# Nanobody design against HPr from Massilicoli timonensis

The starting design is a 118-residue nanobody that sits mainly against helical residues of its target, an HPr family phosphocarrier protein from Massilicoli timonensis.

Target sequence: MKKLYHRIKDPLGLHARPAAKLAELARSYACRITIHSEDRSAVATRIVDVIELGIRHGEQICIIVNGEQEETACQALIDFCQKYL

Starting nanobody: QVQLVESGGGLVQAGGSLRLSCAASGSISSIKTTGWYRQAPGKERELVAAIISGRGQIYYADSVKGRFTISRDNAKNTVYLQMNSLKPEDTAVYYCAAKERGSEDPYWGQGTQVTVSS

Residues are numbered sequentially along each chain, without an antibody numbering scheme. All structures and outcomes here come from computation, and none has been measured.

CDR2 covers a largely nonpolar patch formed by the target's Ala16, Ile47, Val48 and Ile51, while nanobody framework residue Leu47 also touches Val48. Thr33 in CDR1 and Lys99, Arg101 and Gly102 in CDR3 gather around the target's Glu52. Each candidate is made from, and compared with, the best design so far, called the template. Edits are always to the nanobody.

## The CDR2 face and neighboring loops

The first candidate changes arginine 55 to leucine in CDR2 and arginine 101 to tyrosine in CDR3, and it ranks lower. In the template, Arg55 hydrogen bonds to the backbone of target Leu12, and Arg101 lies against target Glu52 and bonds to its backbone. The candidate has no reliable pose, so the cost cannot be traced to either edit.

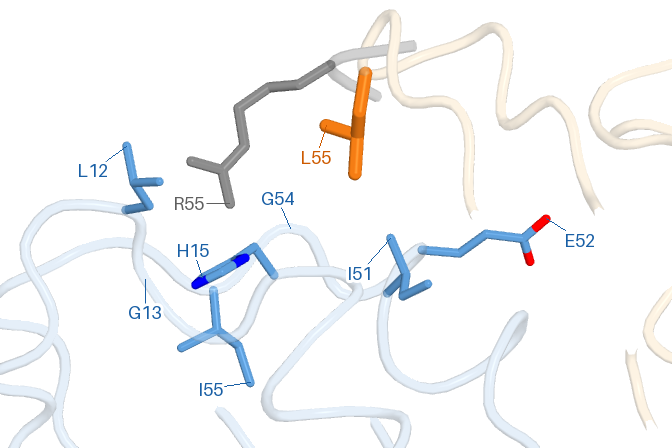
Arginine 55 to leucine near target Leu12, His15, Ile51 and Glu52, with the old side chain gray, the new one orange and target residues blue. Only one of the repeated predictions is pictured each time, with dashes for its possible hydrogen bonds; only those that persist from model to model count as bonds in the text.

Changing isoleucine 58 to alanine and tyrosine 59 to histidine, both in CDR2, is expected to hurt. Ile58 only grazes target Ala16, whereas Tyr59 rests on target Ile47. A smaller, more polar ring may cover that hydrocarbon side chain less well, though the placement is uncertain and the edits are not separated.

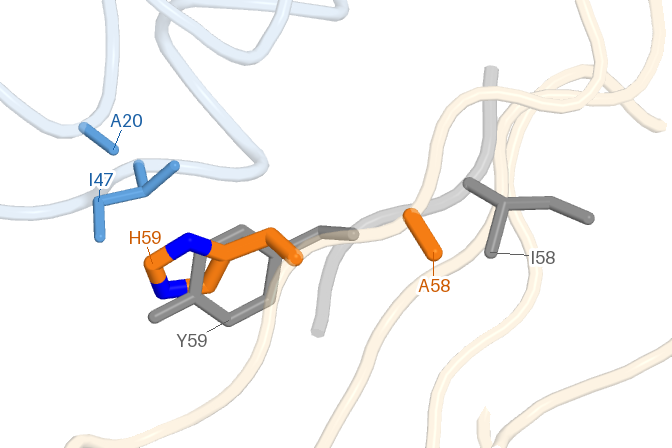
Isoleucine 58 to alanine and tyrosine 59 to histidine, with target Ala20 and Ile47.

With lysine 32 to tyrosine in CDR1 and serine 53 to glycine in CDR2, computed binding goes up. Tyr32 meets target Glu52, where the lysine has no steady contact, and Gly53 gives up the serine's faint touch on that residue. Nearby, Thr33 gains packing on target Val48 and Gln57 on target Ala16. Nanobody Ile52 leaves Val48, and the hydrogen bonds from Arg55 to target Leu12 and from Glu104 to target Arg46 disappear. This candidate becomes the template.

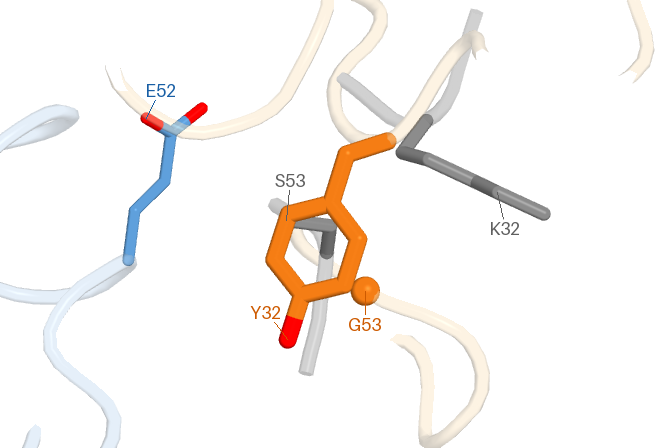
Lysine 32 to tyrosine and serine 53 to glycine, with target Glu52.

Tyrosine 59 to aspartate, paired with serine 103 to phenylalanine in CDR3, gives a large predicted loss. No dependable pose emerges. Aspartate would put a charge where the ring covers target Ile47, and phenylalanine adds bulk where the serine just brushes target Asp49. Either could contribute.

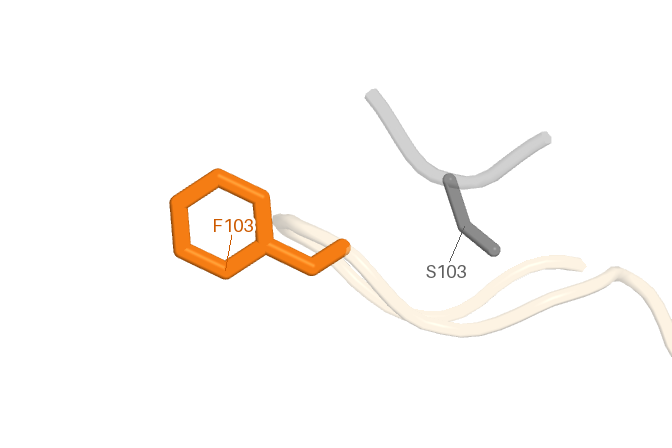
Serine 103 to phenylalanine, laid onto the template's pose, with no target residue close enough to draw.

Reverting tyrosine 32 to lysine leaves predicted binding about the same. The ring's contact with target Glu52 goes and neighboring contacts trade places: nanobody Ile52, for example, regains target Val48 as Thr33 loses it. This suggests that the earlier gain owes more to Gly53 than to Tyr32. The template keeps both.

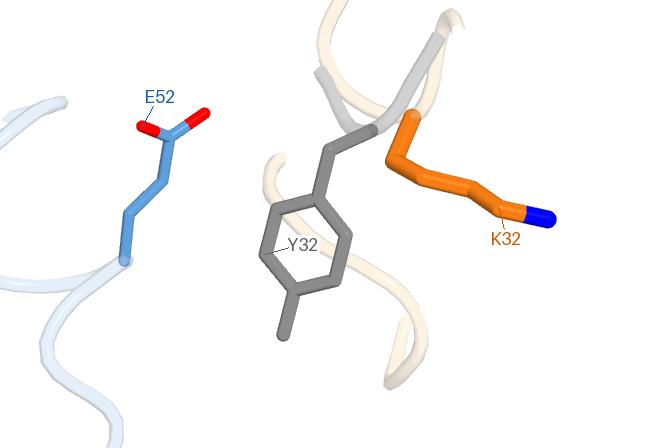
Tyrosine 32 to lysine, with target Glu52.

## The patch around target Ala16 and Ile47

Predicted binding is much weaker with glutamine 57 to threonine and tyrosine 59 to methionine. Gln57, in CDR2, lies against target His15, Ala16 and Ile51 and hydrogen bonds to the Ala16 backbone. Threonine may be too short for that bond, and methionine offers target Ile47 no flat ring, but the model cannot place this candidate with confidence.

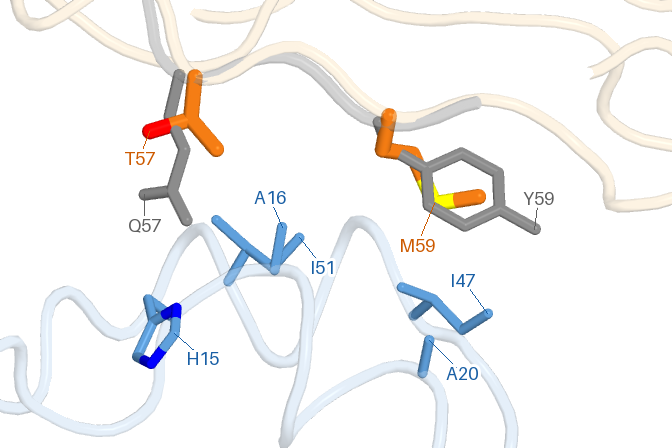
Glutamine 57 to threonine and tyrosine 59 to methionine, with target His15, Ala16, Ala20, Ile47 and Ile51.

The next candidate, tyrosine 59 to asparagine with serine 103 to aspartate, ranks far lower. Its binding geometry is unresolved. A short amide is probably a poor cover for target Ile47, and a negative charge at 103 might be repelled by target Asp49.

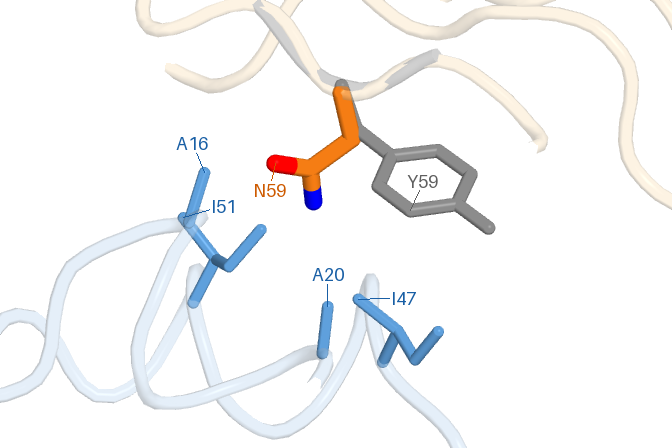
Tyrosine 59 to asparagine, laid onto the template's pose, with target Ala16, Ala20, Ile47 and Ile51.

Threonine 33 to tyrosine together with tyrosine 59 to arginine sends computed binding sharply down. The edits remove Thr33, which touches target Val48 and hydrogen bonds to target Glu52, and offer a charged side chain to nonpolar target Ile47. With two anchors altered and no trustworthy pose, their shares are unknown.

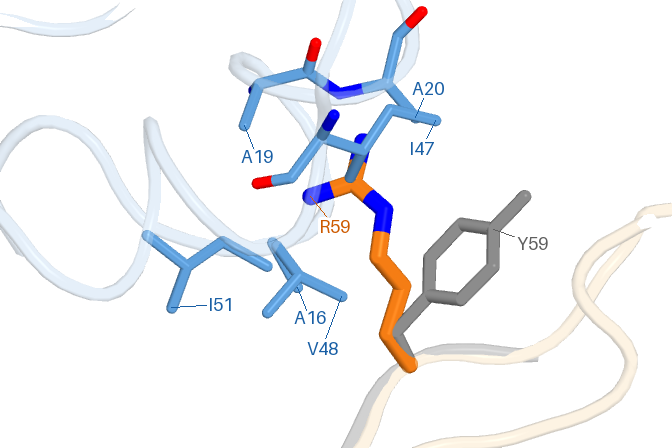
Tyrosine 59 to arginine, laid onto the template's pose, with target Ala16, Ala20, Ile47, Val48 and Ile51.

On its own, tyrosine 59 to glutamine is expected to hurt greatly. The template's ring sits on target Ile47, while the glutamine version finds no clear seat on the target. One edit at this position is therefore enough for a large loss, probably because a flexible, polar side chain cannot replace the broad aromatic surface.

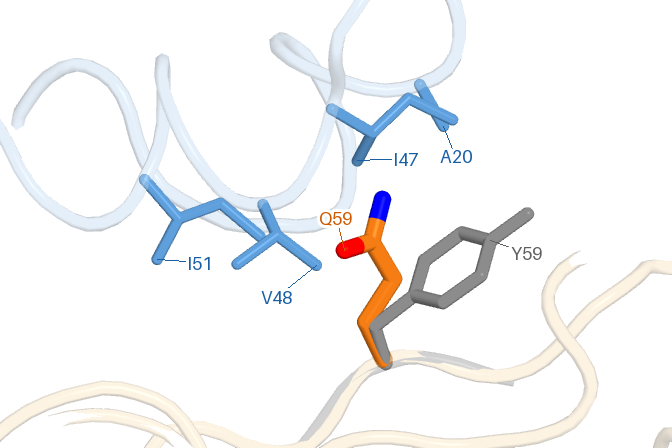
Tyrosine 59 to glutamine, laid onto the template's pose, with target Ala20, Ile47, Val48 and Ile51.

## CDR3 at target Glu52, and the loop margins

Glycine 102 to phenylalanine, in CDR3, brings a predicted gain. Glycine contributes only a backbone hydrogen bond to target Glu52. Phenylalanine keeps that bond and adds packing against target Arg40, Glu52 and Leu53. The ring likely suits this spot because the leucine and the hydrocarbon stems of the two charged residues offer nonpolar surface. Phe102 joins the template.

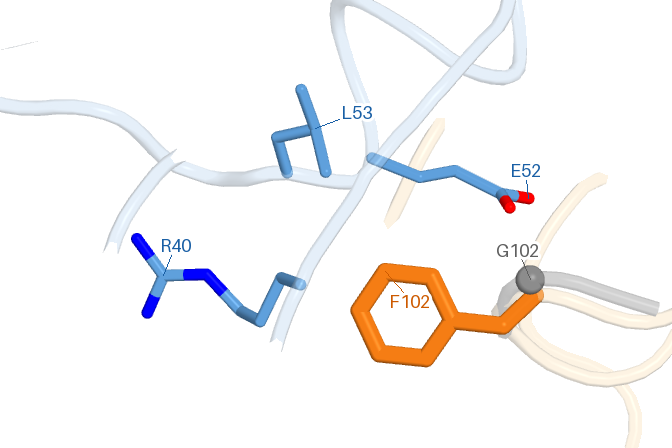
Glycine 102 to phenylalanine, with target Arg40, Glu52 and Leu53.

Combining glutamine 57 to tyrosine with phenylalanine 102 to tryptophan makes predicted binding far weaker. Tyrosine removes the amide that reaches the backbone of target Ala16, and tryptophan may be too large for the spot beside target Arg40 and Leu53. Neither idea can be checked, since the candidate lacks a credible pose.

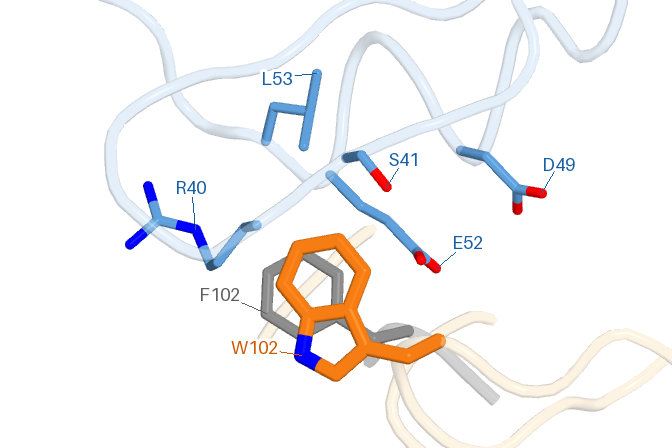
Phenylalanine 102 to tryptophan, with target Arg40, Ser41, Asp49, Glu52 and Leu53.

A candidate with isoleucine 28 to threonine in CDR1 and arginine 55 to valine ranks higher. Neither position touches the target steadily before or after, so the contacts do not explain the gain. Arg55, which has already lost its bond to target Leu12, appears dispensable in this template. Both edits carry forward.

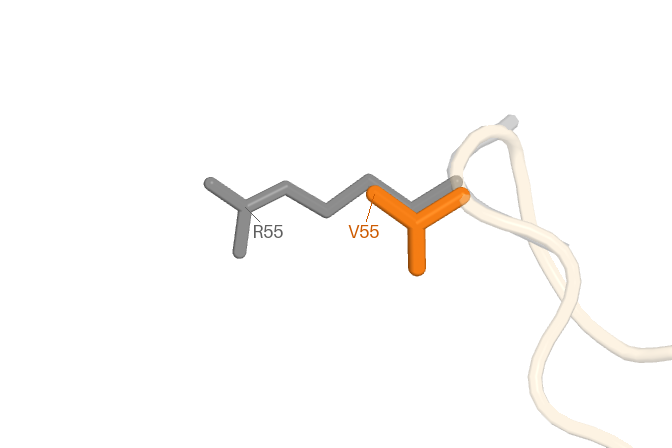
Arginine 55 to valine, with no target residue close enough to draw.

Computed binding drops steeply with tyrosine 59 to isoleucine and, in CDR3, lysine 99 to histidine. In this template, Tyr59 spans target Ala20 and Ile47, and Lys99 forms a salt bridge with target Glu52. Isoleucine is nonpolar but lacks the ring's reach, while histidine is shorter than lysine and mostly uncharged. Both contacts may suffer, although the arrangement of the complex is uncertain.

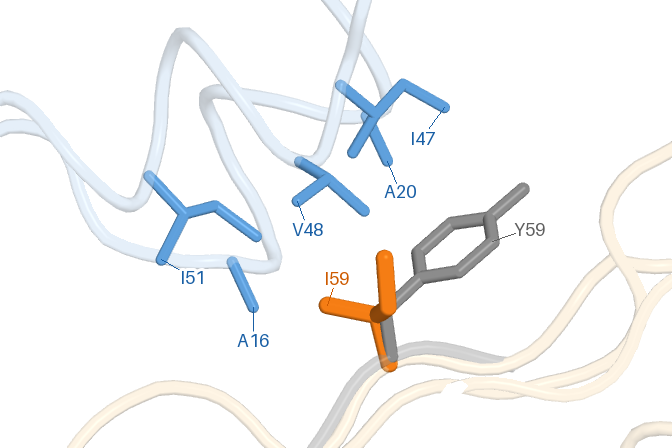
Tyrosine 59 to isoleucine, laid onto the template's pose, with target Ala16, Ala20, Ile47, Val48 and Ile51.

Exchanging lysine 99 to arginine and arginine 101 to lysine produces a large predicted loss. Both residues engage target Glu52 in the template, Lys99 through its salt bridge and Arg101 through packing and a hydrogen bond to the target backbone. The swap preserves charge yet yields no convincing pose, which suggests that shape and hydrogen-bond geometry matter at one or both positions.

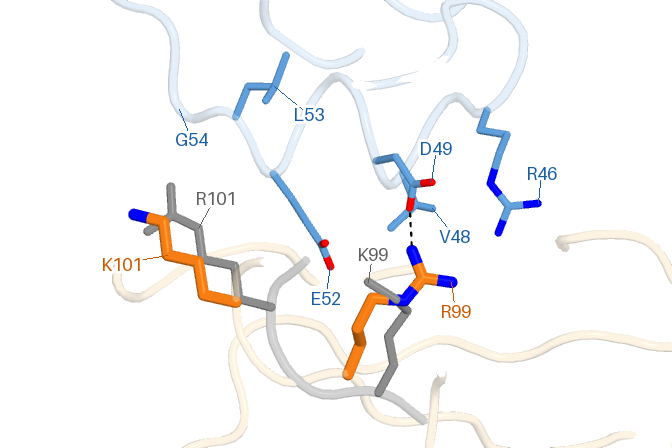
Lysine 99 to arginine and arginine 101 to lysine, with target Arg46, Val48, Asp49, Glu52 and Leu53.

## The loops over target Val48

Glycine 56 to proline, in CDR2, is expected to help. Neither residue makes a steady target contact, but nanobody Ile52 gains packing on target Val48 and loses it on target Glu52. Proline restricts the backbone and may hold the loop so that the isoleucine meets a more nonpolar partner. The template takes Pro56.

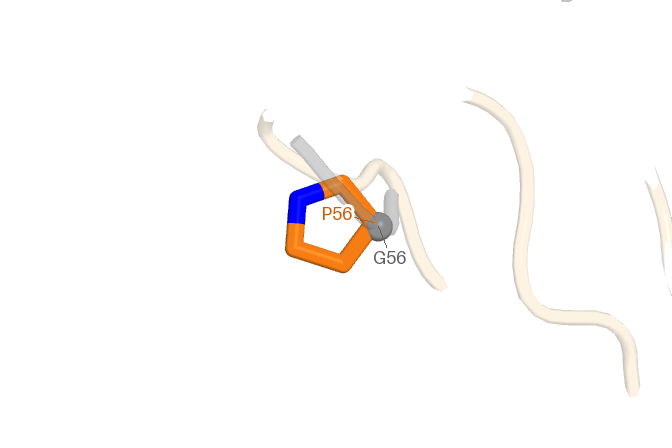
Glycine 56 to proline, with no target residue close enough to draw.

Threonine 33 to tyrosine, this time alone, ranks much lower. The small threonine both touches target Val48 and hydrogen bonds to target Glu52, and with tyrosine the model settles on no reliable pose. The ring is probably too bulky here, with its hydroxyl too far out to make the same bond.

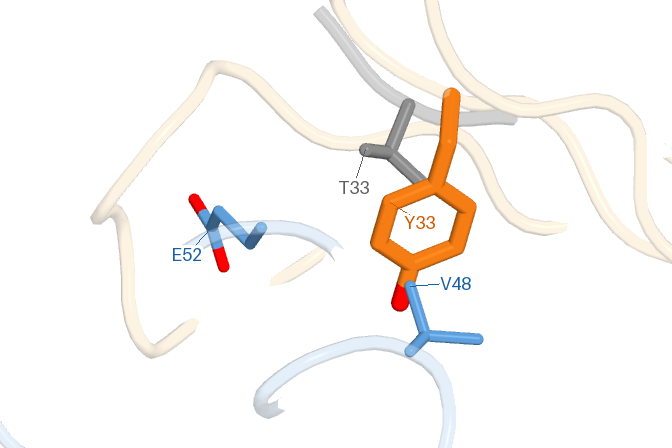
Threonine 33 to tyrosine, with target Val48 and Glu52.

## The resulting design

The best design is the template carrying Thr28, Tyr32, Gly53, Val55, Pro56 and Phe102. It ranks far higher than the start, and its predicted interface is moderately confident.

Final nanobody: QVQLVESGGGLVQAGGSLRLSCAASGSTSSIYTTGWYRQAPGKERELVAAIIGGVPQIYYADSVKGRFTISRDNAKNTVYLQMNSLKPEDTAVYYCAAKERFSEDPYWGQGTQVTVSS

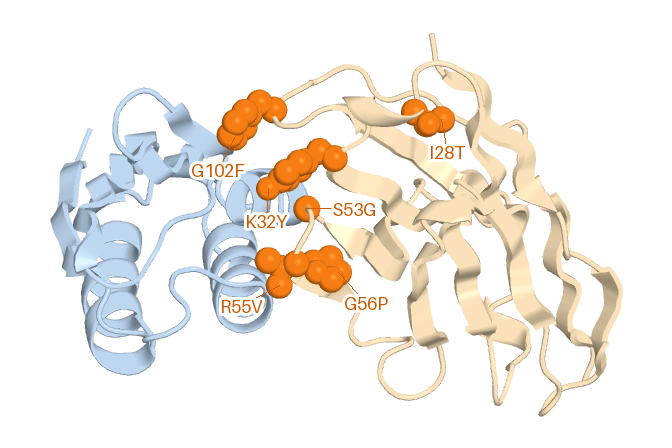
The whole final complex, with the target pale blue, the nanobody pale orange and side chains that differ from the start as orange spheres.

## What the target wants from a binder

On the nonpolar patch, the predictions favor tyrosine at nanobody position 59 over target Ala20 and Ile47, isoleucine at 52 against target Val48 and Ile51, and glutamine at 57 reaching the backbone of target Ala16. Around target Glu52, they favor a small hydrogen-bonding threonine at 33, lysine at 99 for the salt bridge and arginine at 101. Phenylalanine at 102 extends the interface over target Arg40 and Leu53. Glycine at 53 and proline at 56 seem to help indirectly, while position 32 accepts tyrosine or lysine.

The predictions argue most directly against a bulky ring at 33 and against giving up the tyrosine at 59: every candidate that replaces it ranks lower, though only glutamine is tried alone. Replacements at 57, 99 and 101, and tryptophan at 102, also look risky, but that evidence comes entirely from paired edits.